User: How can a small protein grip a surface built mostly of beta strands, where backbone groups need hydrogen bonds and oily side chains lie among charged ones? The target is LptC, the periplasmic protein of the LPS export ABC transporter.

Target sequence: MATFSIERFDAQGRPTARLMGEKLRHYPDTDETEIDTVRLIATGEDGRITHATARRAVALGDGTQVRLEGGAKVVSTGAEGDVVQIEGERLIAYLKERRMVADQPVRVRQGGSEFQADALDFDQTQGQLLLHGRVQARLQPRLAPAPRKPG

Starting minibinder: MSEFVLEKSPDSALGPGGHREFFERMREHEEAIEALRAEIRRHGLREAEVFFRDPDDPDVWYRVRVTRR

Predicted structure:
């Protein structure tokens, strides 16, 4: 079994993105590229690091859309350590619009809290994450001080 | 709809410095991967890699690597 990686570098030799997978196949009739066991890592200019994994990725040849399937997970960590995690069976990235959509049940974790919903729409340009459809939240409980004994 | 979770715009793993131009090079990546796989098979190598510059942006370059198990 063989794996591949593709790394993209800037003028200072710093890696800005890395894609790894086990197979890569192009389908000429639909102009789609399929990648098995995909892992993506990207670093934003502000130091935010985003990891994405899935059993499969399908990219359109015009570079406008990538679909993660078979169990997709995205973890984004800010330079100060803030973490957002998104999981679902399928996530679709619209690259020109900088937007990500889940059209099937999804789970989001942020700051120890967990959210579940039927769908997700993330607009990266406005920093908005919208959950809709039977939204449920499980908030991280605060630790309370132990009671003092009466004197 | 019941809940908003708003955060600063994090980079998407699928789209940060990897704009459409990154994925437009996917065919070049495919060709490199297939050539590297052929070299690995022909010479019994464990791994092989190639570097190339983005033809439209001299400040961007790529490393494509294939590893056999």

Model: It has to replace the water around polar groups with suitable partners while fitting the nonpolar surface. The structures and outcomes here come from computation, not from measurement. Each candidate is made from, and compared with, the incumbent, the best design so far.

User: What does E30->P do in the binder's helix?

Model: It ranks worse. E30 rests against target L24 and H26 and hydrogen-bonds to target T33. Proline cannot make that bond and tends to break helices, either of which may matter, but this candidate cannot be placed reliably on the target.

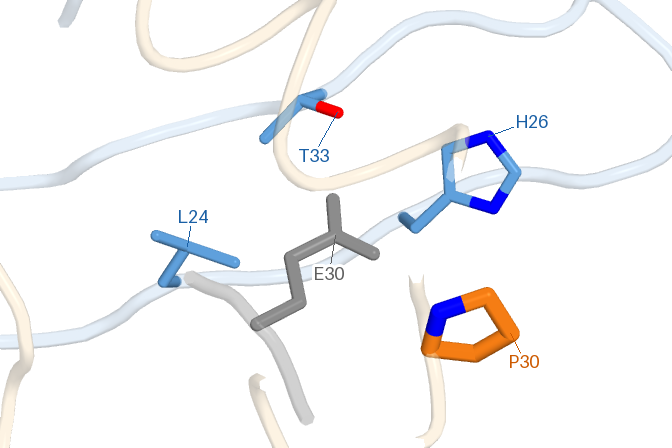
E30->P is overlaid on the earlier pose, with the old side chain gray, the new one orange, and target L24, H26 and T33 blue. Only one of the repeated predictions is pictured each time, with dashes for its possible hydrogen bonds; the text counts only contacts that most of the models share.

User: And G17->S/Y62->H?

Model: The pair ranks far worse. Loop residue G17 has no lasting contact, while Y62, in the binder's third strand, lies against target R8. A smaller ring may support that arginine poorly, but the new pose is uncertain and neither mutation is tested alone.

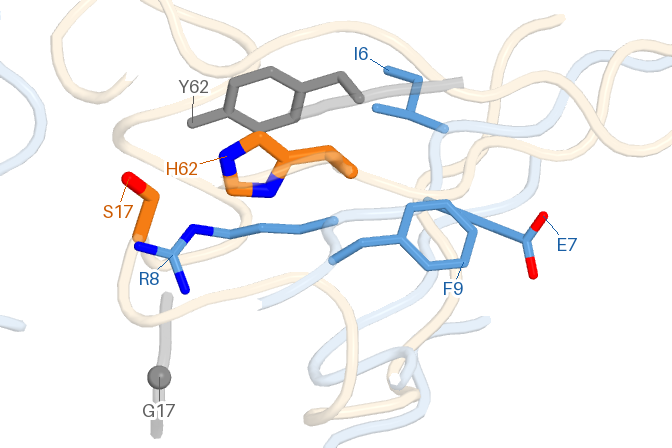
G17->S/Y62->H is overlaid on the earlier pose beside target I6, E7, R8 and F9.

User: What about E34->D in the helix?

Model: The ranking hardly moves, so the incumbent stays. E34 only grazes target L24, and the shorter aspartate has no steady partner, suggesting there is little to lose here.

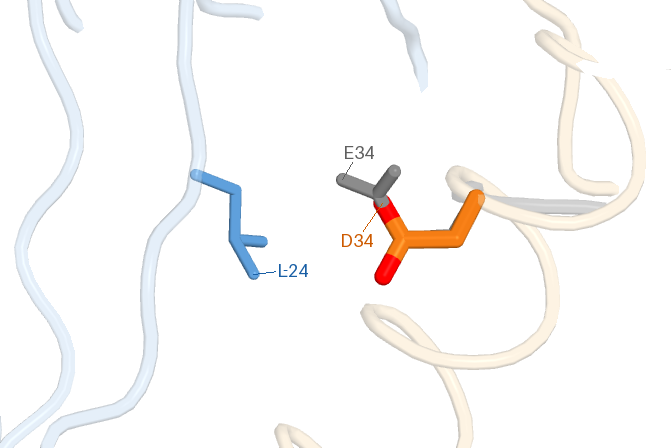
E34->D is shown with target L24.

User: How does E7->K fare in the binder's first strand?

Model: It ranks better and becomes the incumbent. The glutamate brushes target G127 and Q128, the lysine only G127. Elsewhere, binder E30 trades its hydrogen bond with target T33 for one to the backbone of target H26. These contacts do not clearly explain the gain.

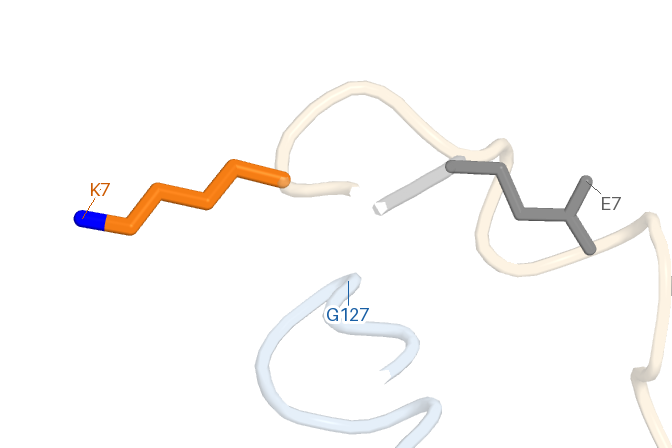
E7->K is shown near target G127, with the old binder overlaid on the new pose.

User: What happens with D11->K/F22->N?

Model: This is expected to hurt. Binder loop position 11 loses contact with target Q124. In the helix, F22 covers target I6, R8 and L19, whereas asparagine merely skims target G63. The pose shifts, and the binder's N-terminus loses backbone bonds to target G133 and V135. Lost nonpolar packing is a plausible cause, though either mutation could contribute.

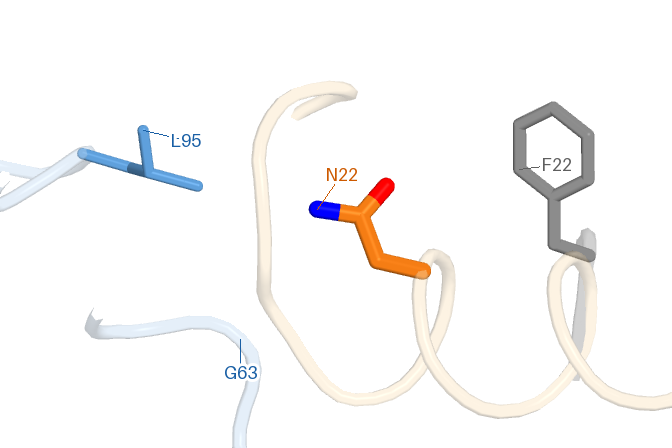
F22->N is shown with target G63 and L95, with the old binder overlaid on the new pose.

User: And F23->L, also in the helix?

Model: It is predicted to destabilize the complex. F23 sits among target L19, A59, V66 and L95, but leucine reaches only V66 and L95. It seems too small to fill this hydrophobic pocket.

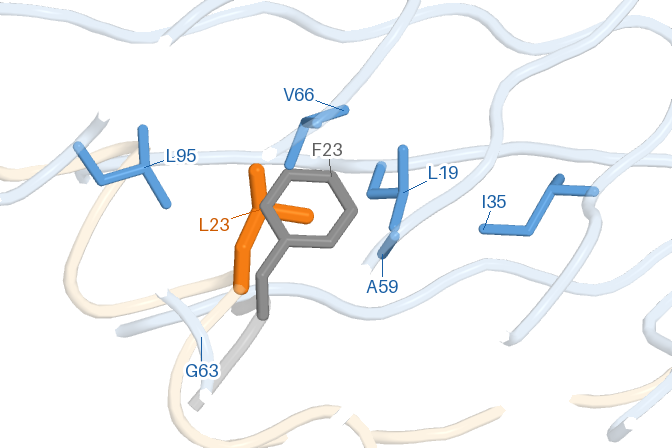
F23->L is shown among target L19, A59, V66 and L95.

User: What does R63->S do in the third strand?

Model: It ranks worse. Serine keeps the backbone hydrogen bond to target E7 but gives up arginine's salt bridge to that residue and its packing against target F9. The side chain apparently adds something beyond strand pairing.

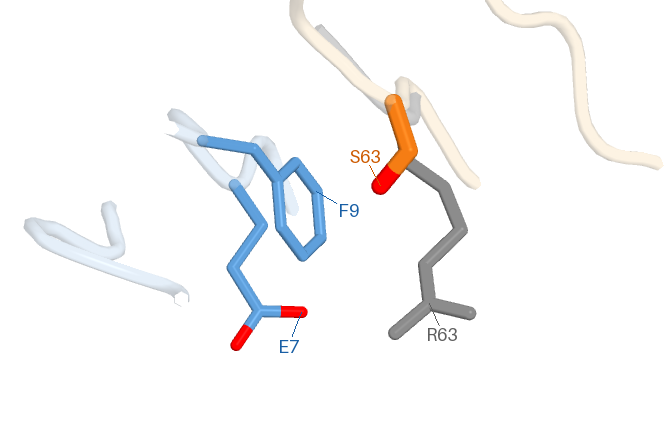
R63->S is shown beside target E7 and F9.

User: How about F23->Y/E24->D?

Model: These helix mutations are expected to hurt badly. Tyrosine loses the pocket contacts of F23 and only grazes target G61, while position 24 loses its faint contact with target D62 and G63. Binder M1 also parts from target V135. Burying a hydroxyl in an oily pocket may be costly, though its effect is not isolated.

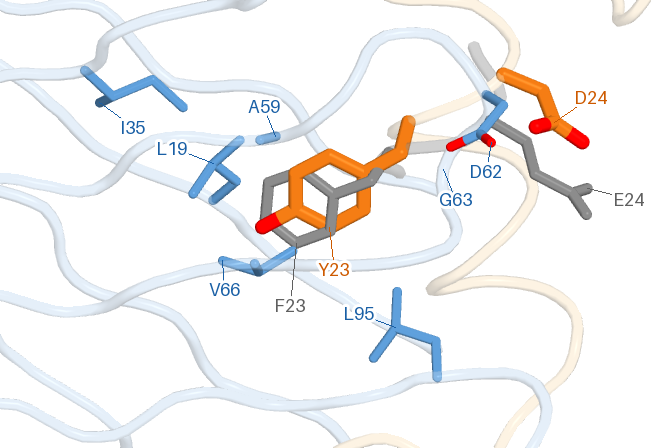
F23->Y/E24->D is shown with target L19, A59, D62, G63, V66 and L95.

User: And R37->Q, further along the helix?

Model: It ranks about level and is not kept. Arginine has no steady partner, and glutamine scarcely reaches target A2, so the position looks peripheral.

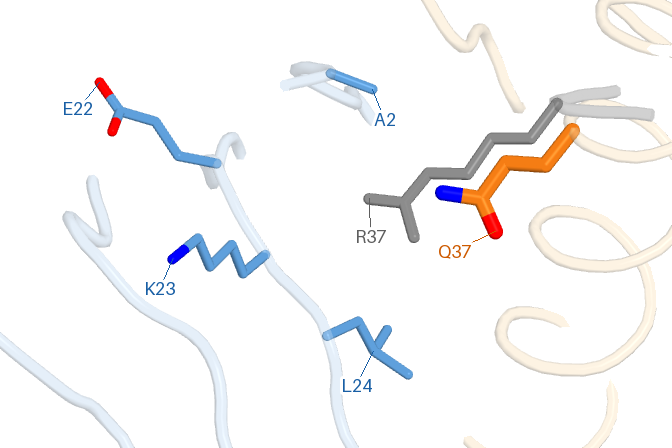
R37->Q is shown near target A2, E22, K23 and L24.

User: What comes of F4->L/H19->I?

Model: The pair is predicted to stabilize the complex, and both carry forward. In the binder's first strand, L4 keeps the backbone bond to target L131 and the packing against target F115, and adds target V135. In the helix, H19 only brushes target A42 and L95, whereas isoleucine nestles against both and target L40. Binder D11 also gains a salt bridge to target R48, while binder E21 loses one to target R8. Better nonpolar fit is a likely reason, but the credit cannot be divided.

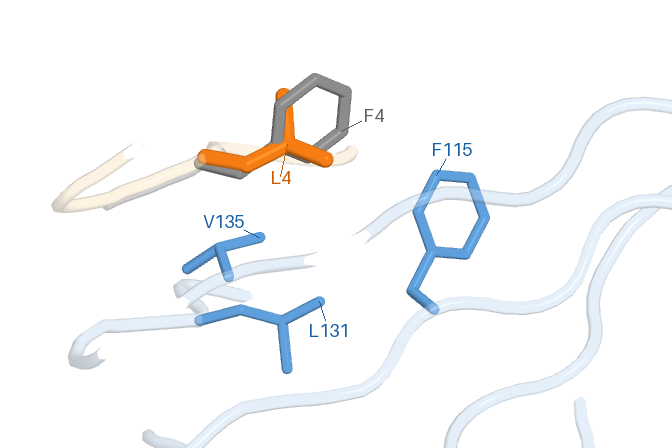
F4->L is shown with target F115, L131 and V135.

User: What about K7->Q/R63->E?

Model: That candidate ranks far worse. Binder position 7 touches the target only lightly either way. E63 keeps its backbone bond but puts a negative charge beside target E7, replacing the salt bridge, and binder K8 loses packing against target V84 and F122. Repulsion is a reasonable inference, consistent with the serine result, although Q7 may share the blame.

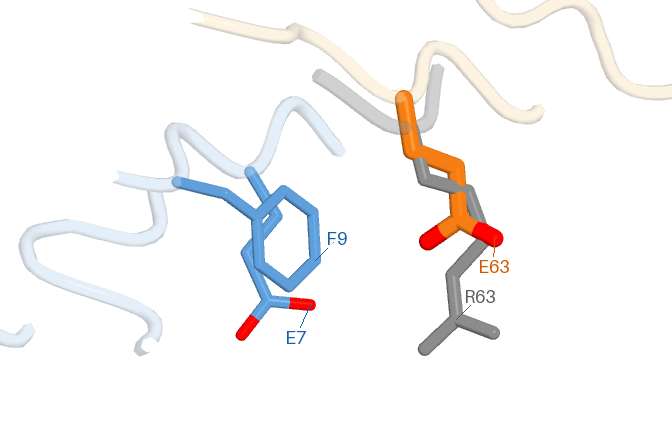
R63->E is shown beside target E7 and F9.

User: How does Y62->N compare?

Model: It is predicted to destabilize the complex greatly. Asparagine hydrogen-bonds to target R8, and binder D54 gains a salt bridge to it, but that arginine loses its packing with binder Y62 and V60. Together with the histidine candidate, this suggests that polar contacts cannot replace tyrosine's broad face.

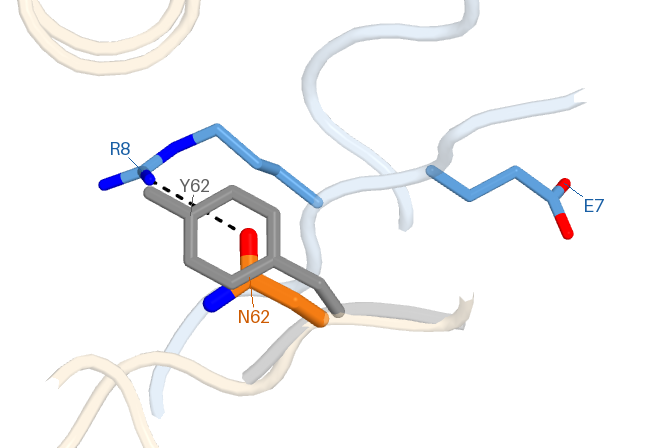
Y62->N is shown with target E7 and R8.

User: And L14->Y in the binder's loop?

Model: It makes no clear difference, so leucine stays. L14 lightly touches target L95 and Q124, while tyrosine settles against target T50 and Q124. The salt bridge from binder D11 to target R48 disappears, so gains and losses may cancel.

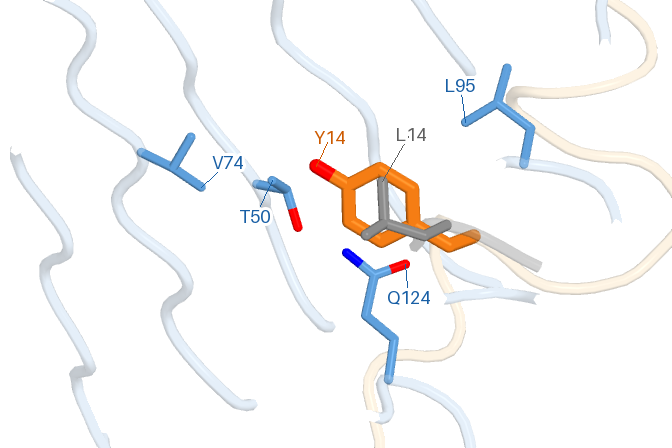
L14->Y is shown among target T50, V74, L95 and Q124.

User: What does F22->I do?

Model: It ranks far better and takes over as the incumbent. Isoleucine retains contact with target R8, A17 and L19, dropping target I6. Elsewhere, binder M1 gains a backbone bond to target R134, and binder S9 engages target Q110 and F122. Binder K8 loses some packing but is no longer near the like charge of target R48. A compact side chain that remains hydrophobic, unlike asparagine, may let the whole binder seat better.

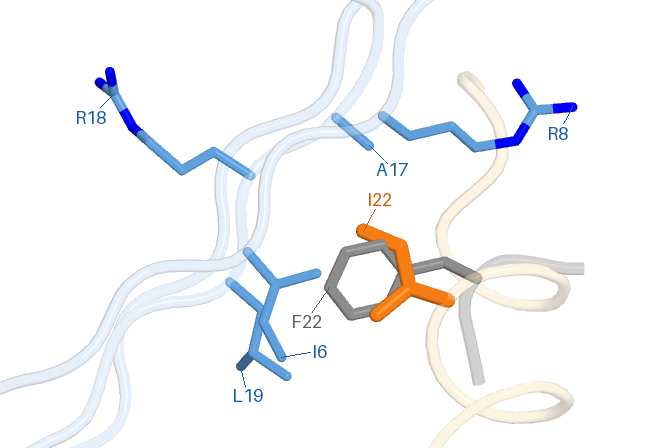
F22->I is shown with target I6, R8, A17 and L19.

User: How about I33->V in the helix?

Model: It is expected to hurt a great deal. Both side chains lie against target F4, so the local contact does not explain it. Binder M1 and S9 lose the contacts just gained, hinting that a slightly shorter side chain alters the overall seating.

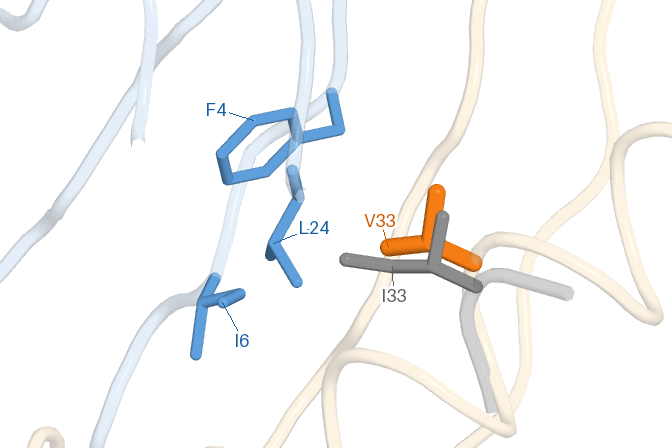
I33->V is shown with target F4, I6 and L24.

User: And R69->N at the binder's C-terminus?

Model: The ranking is essentially unchanged, and the incumbent stands. Asparagine loses the packing against target M1 but keeps the backbone bond to it, which suggests this side chain matters little.

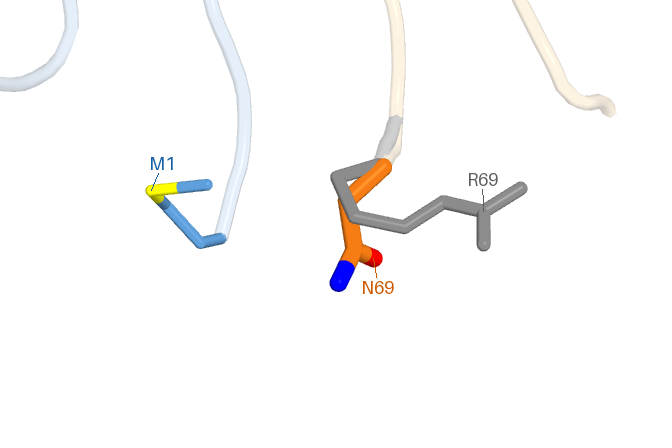
R69->N is shown beside target M1.

User: Which design comes out best overall?

Model: The one carrying F4->L/E7->K/H19->I/F22->I, which ranks far better than the start and has a confidently predicted interface.

Its sequence: MSELVLKKSPDSALGPGGIREIFERMREHEEAIEALRAEIRRHGLREAEVFFRDPDDPDVWYRVRVTRR

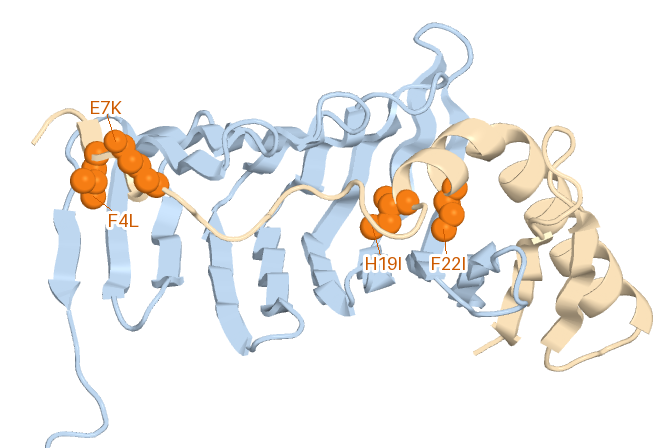
The whole complex is shown with the target pale blue, the binder pale orange, and the side chains changed from the start as orange spheres.

User: So what does this target want from a binder?

Model: The predictions favor backbone pairing along two target segments, with a hydrophobic helix face packed against the target's strands. Binder residues 61 to 69 pair with target M1 through F9, and the binder's N-terminal stretch pairs with target G127 through V135.

On the binder's helix, they favor compact, nonpolar isoleucine at 22, phenylalanine filling the pocket at 23, and isoleucine over valine at 33. On its third strand, they favor tyrosine at 62 against target R8 and arginine at 63 opposite target E7. Aliphatic L4 and I19 on the binder are favored as a pair, and K7 is preferred for unclear reasons. Binder positions 14, 34, 37 and 69 tolerate the mutations tried.

The predictions argue against proline at binder position 30, smaller side chains at 23, 33 or 62, and removing the positive charge at 63. Less certainly, since the evidence comes from paired mutations, they also disfavor polar groups at 22 and 23.